# Nanobody interface edits against a T9SS type A sorting domain-containing protein

Target, a T9SS type A sorting domain-containing protein (possibly a single domain of it) from the Bacteroidota/Chlorobiota group: MTACDSQQQQDEFVSSASDTPSGFVRTDSNGAIVDDDKDDWRIAPIYGGKVRLDPPYPNPATVDFVTIPVTILEFNSIQGGLSLRARDASGNLRTLDDILDSSDPGAYIFRFSPALLARTGLIRLFIFDRLGELVSYGDLMVE

Starting nanobody: QVQLQESGGGLVQAGGSLRLSCAASGNTDSIHVVGWYRQAPGKEREFVAAIFNGERTVYADSVKGRFTISRDNAKNTVYLQMNSLKPEDTAVYYCASDQRPYWGQGTQVTVSS

Numbering is sequential along each chain and follows no antibody scheme. The site spans target strands bearing Arg52 and Asp54, Pro69 and Thr71, and Gly106 through Arg111, with nearby loop residues including Asn30, Gly31 and Tyr57. In the starting complex, the nanobody's CDR2 lies against target Arg52, Asp54, Pro69, Thr71 and Ala107. His32 of CDR1 meets target Ile109 and Arg111, while framework residues Tyr37 and Phe47 flank target Gly106.

All structures and binding changes here are computed predictions, with no laboratory measurement.

## CDR2 and a peripheral CDR1 position

Trial 1 changes binder Asp29 to Ser and Arg56 to Ser. Asp29, in CDR1, has no persistent target contact, and Arg56, in CDR2, rests against target Asp54. Predicted binding is essentially unchanged, so the starting design remains the incumbent. Ser29 also finds no partner, while Ser56 hydrogen-bonds to target Asp54, perhaps trading one modest interaction for another.

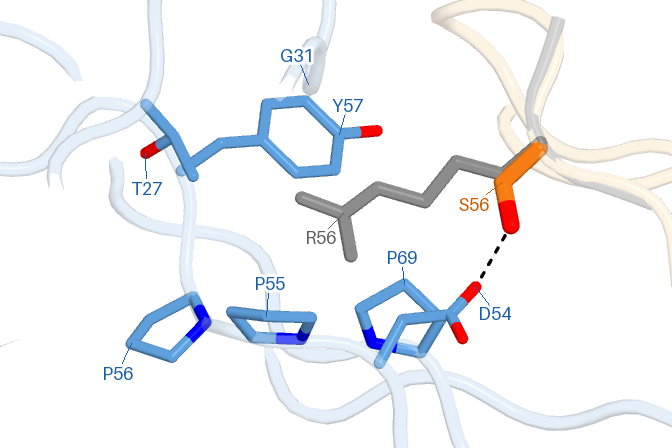
Binder Arg56 to Ser near target Asp54 and Tyr57, with the old side chain gray, the new one orange and target residues blue. In every panel, a dashed line is a polar contact in that particular model; a bond that most other predictions lack is treated as absent in the text.

Trial 2 changes binder Phe52 to Leu in CDR2, where the ring lies on target Pro69 and Ala107. The variant is predicted to bind far worse. No reliable pose emerges, so the leucine's contacts are unknown. A smaller, branched side chain probably covers this nonpolar patch less well than a flat ring.

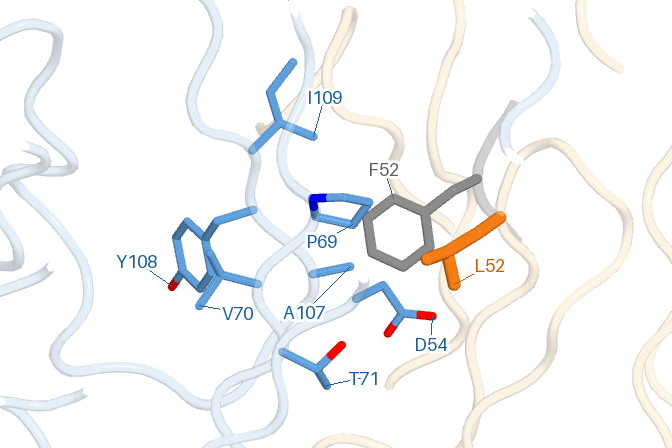
Binder Phe52 to Leu, with target Pro69, Ala107 and Ile109.

## CDR3 beside target Ile109

Trial 3 changes binder Asp98, a CDR3 residue that only grazes target Ile109, to Asn. Predicted binding is improved, and this design becomes the incumbent. Asn98 makes the same marginal contact, but the surrounding interface shifts. Binder Val33 packs against target Ile109, binder Arg100 hydrogen-bonds to target Tyr108, and the binder Asn53 backbone bonds to target Tyr57. Backbone bonds from binder Gly54 and Thr57 to target Asn30 and Arg52, respectively, are lost. Removing a negative charge beside a hydrophobic residue may let the loops settle more favorably.

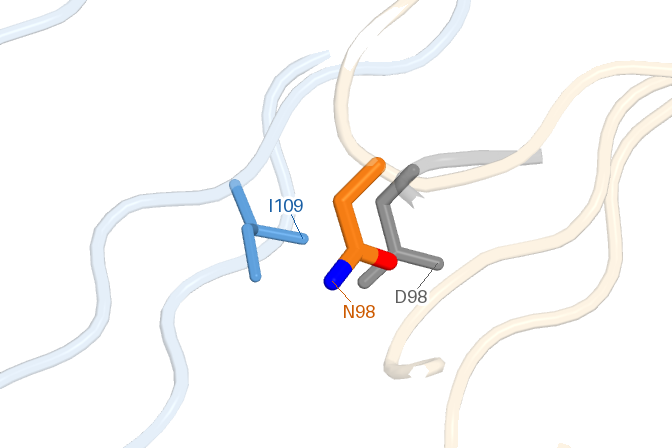
Binder Asp98 to Asn, beside target Ile109.

## CDR2 across the target strands and loops

Trial 4 changes binder Phe52 to Met and Val58 to Leu. The ring contacts target Pro69, Ala107 and now Ile109, and the valine contacts target Arg52 and Thr71. Predicted binding is greatly reduced. The complex cannot be modelled with confidence. Loss of the ring is a plausible cause given trial 2, although the longer Leu58 may contribute.

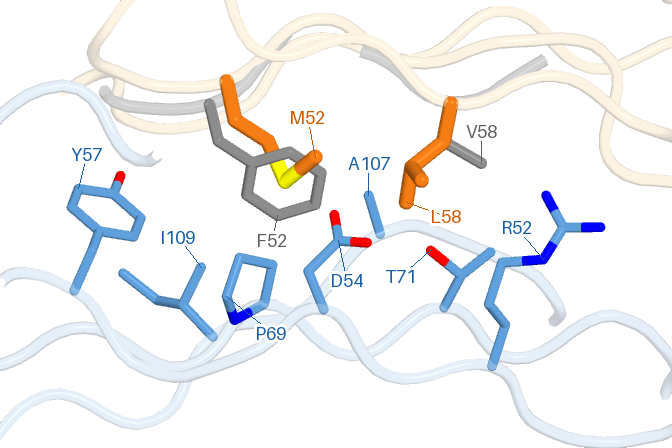
Binder Phe52 to Met and Val58 to Leu, with target Arg52, Pro69, Thr71 and Ala107.

Trial 5 changes binder Gly54 to Val and Arg56 to Met. The glycine brushes target Asn30. The arginine now packs against target Gly31, Asp54 and Tyr57 and hydrogen-bonds to the backbones of target Gly31 and Pro55. The variant is predicted to bind worse. Val54 finds no stable partner, and Met56 lies on target Asp54 and Pro69 without hydrogen bonding. Binder Asn53 loses its bond to target Tyr57, and binder Arg100 leaves target Tyr108. Two nonpolar substitutions may suit this polar edge poorly.

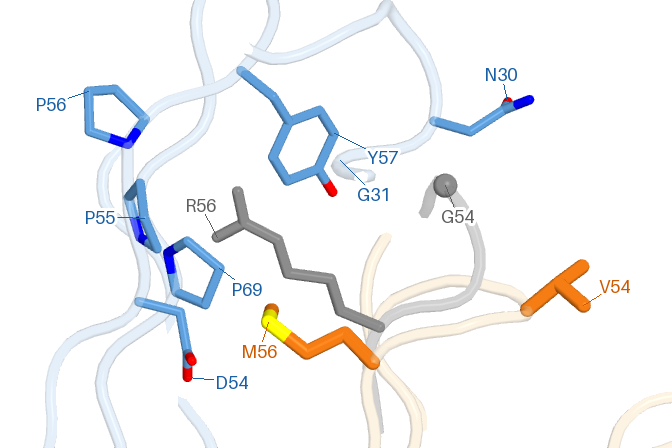
Binder Gly54 to Val and Arg56 to Met, with target Asn30, Gly31, Asp54 and Pro69.

Trial 6 changes binder Arg56 to Ser alone, replacing the side chain that reaches target Gly31, Asp54, Pro55 and Tyr57. Predicted binding is reduced. Ser56 hydrogen-bonds to target Arg52 and Asp54 but provides none of the former packing. The arginine is more engaged here than in trial 1, which may explain why shortening it now has a cost.

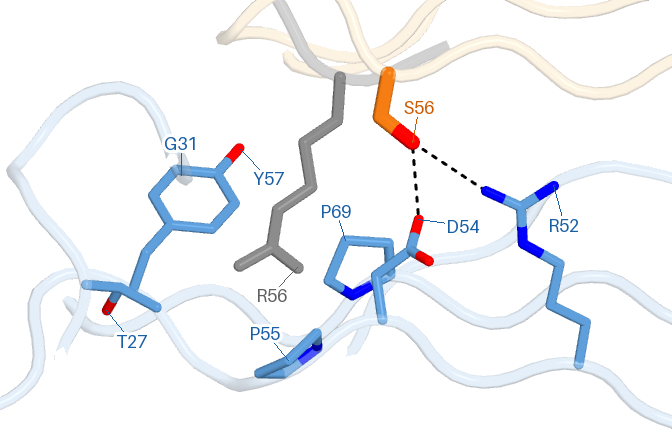
Binder Arg56 to Ser, with target Gly31, Arg52, Asp54 and Tyr57.

Trial 7 changes the same binder Arg56, with the same contacts, to His. Predicted binding is about the same, and the incumbent stays. His56 hydrogen-bonds to target Asp54 and packs against it and target Pro69. Elsewhere, binder Glu44 meets target Phe75, while binder Arg100 loses target Tyr108. Histidine offers both polarity and packing, which may be why it stands in for arginine better than serine does.

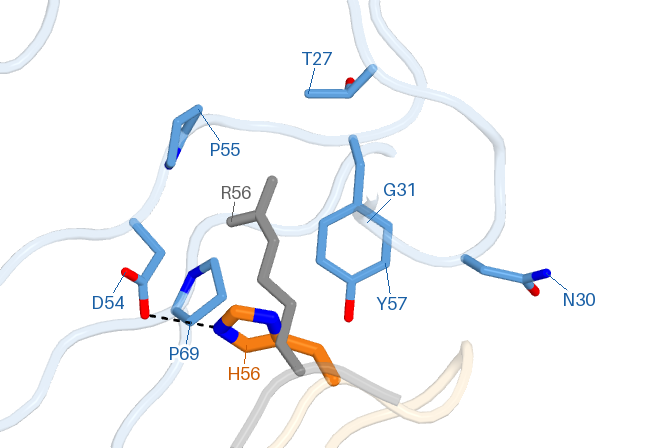
Binder Arg56 to His, with target Gly31, Asp54 and Pro69.

Trial 8 changes binder Asn53 to Asp and Gly54 to Asn. The former bonds through its backbone to target Tyr57, and the latter lightly touches target Asn30. The design is predicted to bind worse. Yet Asp53 hydrogen-bonds to target Tyr57, and Asn54 packs against both target residues and bonds to the Asn30 backbone. Binder Arg56 gains a salt bridge with target Asp54 and loses its bond to target Pro55. These contacts do not explain the decline, although adding negative charge near an acidic target may be unfavorable.

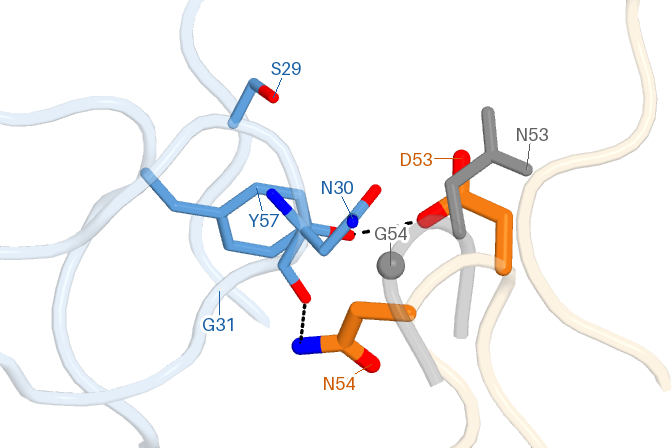
Binder Asn53 to Asp and Gly54 to Asn, with target Asn30 and Tyr57.

## The target strand from Ala107 to Ile109

Trial 9 changes binder Phe52 to Leu and Arg100 to Leu. The ring covers target Pro69, Ala107 and Ile109, while the CDR3 arginine packs against and hydrogen-bonds to target Tyr108. Predicted binding is sharply reduced. Leu52 retains only target Pro69, Leu100 has no lasting contact, and binder Val33 no longer packs against target Ile109. Both edits appear to loosen the hold on this strand, though Leu52 alone has a large cost in trial 2.

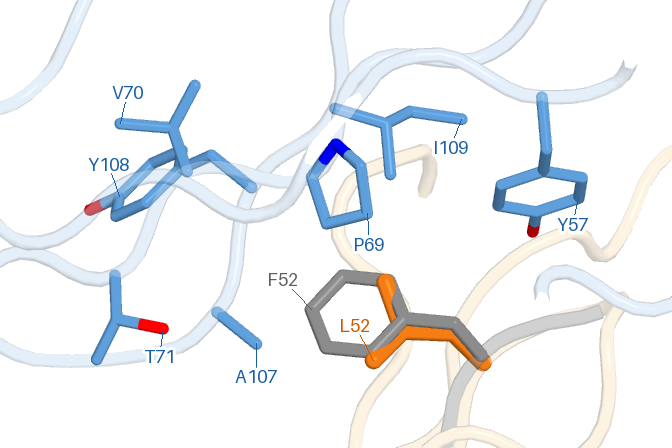
Binder Phe52 to Leu, with target Pro69, Ala107, Tyr108 and Ile109.

Trial 10 changes binder Phe52 to Trp over the same patch of target Pro69, Ala107 and Ile109. The variant is predicted to bind worse. Trp52 keeps these contacts and adds a hydrogen bond to the target Tyr108 backbone, so contacts alone do not account for the result. The larger ring may fit less comfortably.

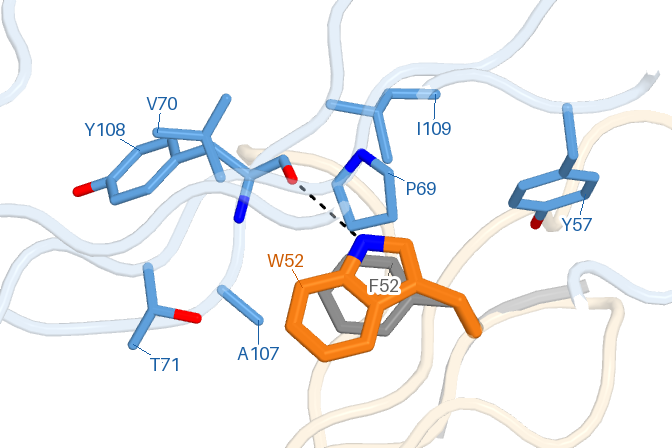
Binder Phe52 to Trp, with target Pro69, Ala107, Tyr108 and Ile109.

Trial 11 changes binder Gln99, a CDR3 residue without a consistent target contact, to Asn. The design is predicted to bind better and becomes the incumbent. Asn99 lies against target Tyr108 and hydrogen-bonds to the target Ile109 backbone, suggesting that the shorter side chain places its amide well against the strand. Binder Gly54 regains its bond to target Asn30, and binder Arg56 forms a salt bridge with target Asp54. In exchange, binder Val33 and Arg56 lose packing against target Ile109 and Gly31, respectively, and binder Asn53 loses its bond to target Tyr57.

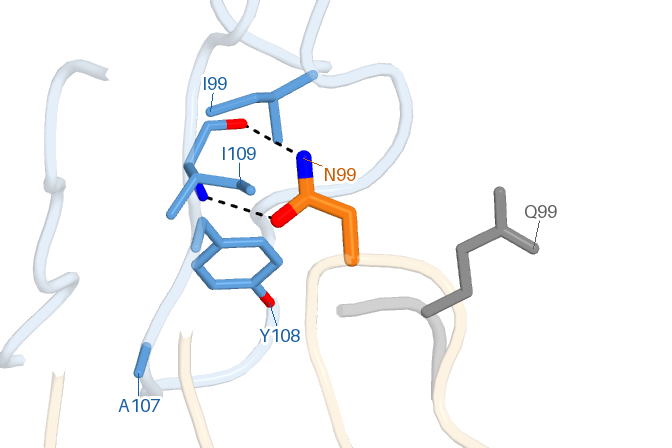
Binder Gln99 to Asn, with target Tyr108 and Ile109.

Trial 12 changes binder Phe52 to Trp and Asn99 to Ser. The ring sits on target Pro69, Ala107 and Ile109, and the asparagine engages target Tyr108 and the Ile109 backbone. Predicted binding is greatly reduced. Trp52 no longer reaches target Ile109, and Ser99 keeps target Tyr108 but lacks the backbone bond. Serine is probably too short, compounding the cost of tryptophan seen in trial 10.

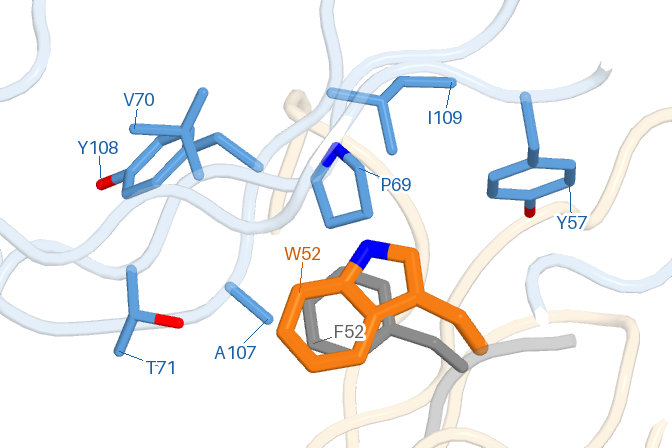
Binder Phe52 to Trp, with target Pro69, Ala107 and Ile109.

## CDR1 and the polar edges of the site

Trial 13 changes binder Val33 to Ala and Arg56 to Lys. The CDR1 valine skims target Ala107 and Ile109, while the arginine pairs with target Asp54 and bonds to the target Gly31 backbone. The variant is predicted to bind far worse. Ala33 grazes only target Ala107. Lys56 keeps the salt bridge but loses the backbone bond and brings its positive charge close to target Arg52. Repulsion and reduced nonpolar coverage may both contribute.

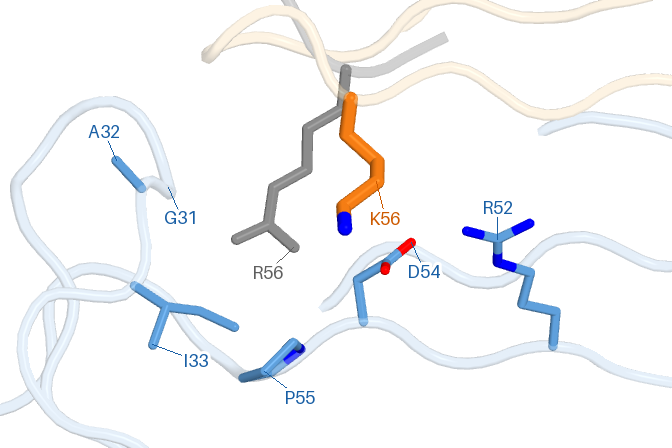
Binder Arg56 to Lys, with target Gly31, Arg52 and Asp54.

Trial 14 changes binder Gly54 to Thr and Arg56 to Ser. The glycine shares a backbone hydrogen bond with target Asn30, and the arginine engages target Gly31 and Asp54. Predicted binding is improved, and both edits enter the incumbent. Thr54 packs against target Gly31 and Tyr57, while Ser56 hydrogen-bonds to target Arg52 and Asp54. Threonine may supply the packing missing in trial 6. However, it is not tested alone, and the background now includes binder Asn99.

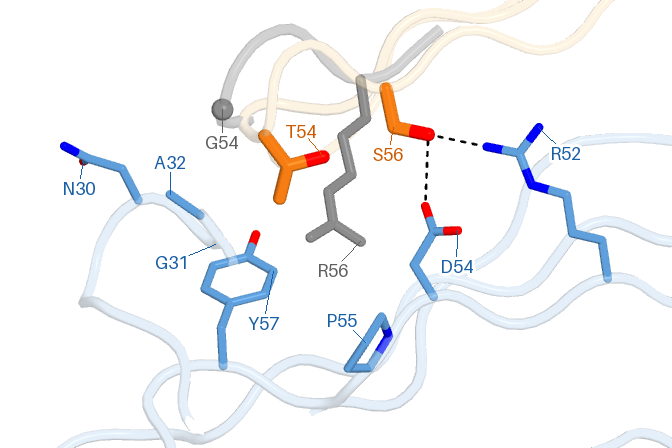
Binder Gly54 to Thr and Arg56 to Ser, with target Gly31, Arg52, Asp54 and Tyr57.

Trial 15 changes binder His32 to Phe and Asn99 to Gln. The histidine rests on target Ile109 and Arg111 and hydrogen-bonds to the latter, while the asparagine holds target Tyr108 and the Ile109 backbone. The design is predicted to bind worse. Both replacements keep the packing but lose the hydrogen bonds, a likely source of the decline. Since Gln99 reverses trial 11, the separate effect of Phe32 is uncertain.

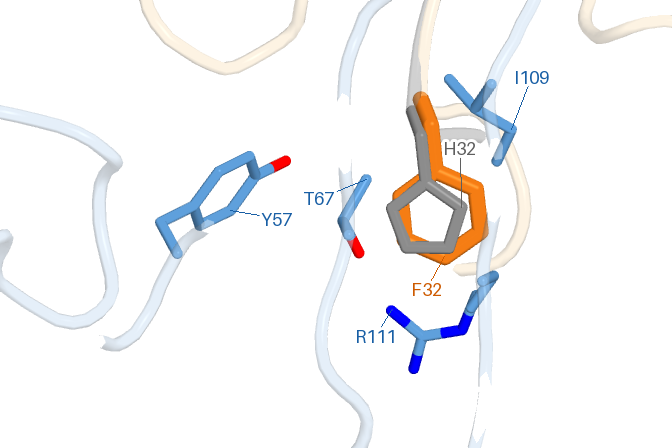
Binder His32 to Phe, with target Ile109 and Arg111.

## The whole interface

The best design comes from trial 14 and carries Gly54 to Thr, Arg56 to Ser, Asp98 to Asn and Gln99 to Asn. It is predicted to bind far better than the starting nanobody, with a confidently modelled interface.

Final nanobody: QVQLQESGGGLVQAGGSLRLSCAASGNTDSIHVVGWYRQAPGKEREFVAAIFNTESTVYADSVKGRFTISRDNAKNTVYLQMNSLKPEDTAVYYCASNNRPYWGQGTQVTVSS

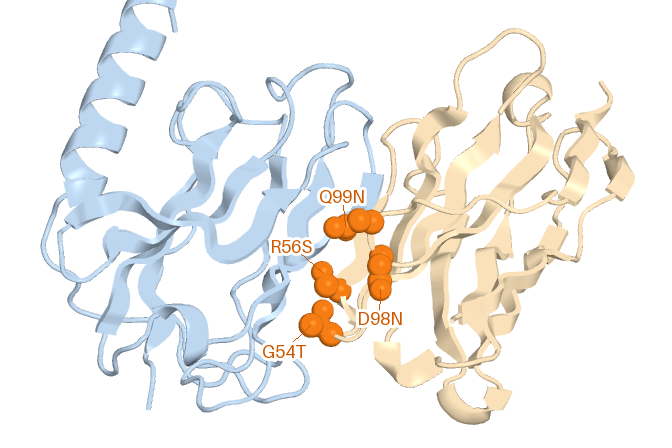
The final complex, with the target pale blue, the binder pale orange and side chains that differ from the start as orange spheres.

The predictions favor a nonpolar center bordered by well-placed hydrogen bonds. Binder position 52 prefers phenylalanine over target Pro69, Ala107 and Ile109. In CDR3, they favor neutral Asn98 beside target Ile109 and the short amide of Asn99 at that residue's backbone. In CDR2, the small polar pair Thr54 and Ser56 is favored together, covering target Gly31 and Tyr57 and bonding to target Arg52 and Asp54.

Binder His32, Val58 and Arg100 support the modelled interface at target Arg111, Thr71 and Tyr108, respectively, although no trial isolates them. Binder Tyr37, Phe47 and Thr57 also make contacts but are untested.

The predictions disfavor leucine or tryptophan at binder position 52, and Ser56 shows no gain without Thr54. On the weaker evidence of paired edits, they also disfavor replacing the binder's hydrogen-bonding side chains with nonpolar ones, adding an acid at binder position 53, and placing lysine beside target Arg52.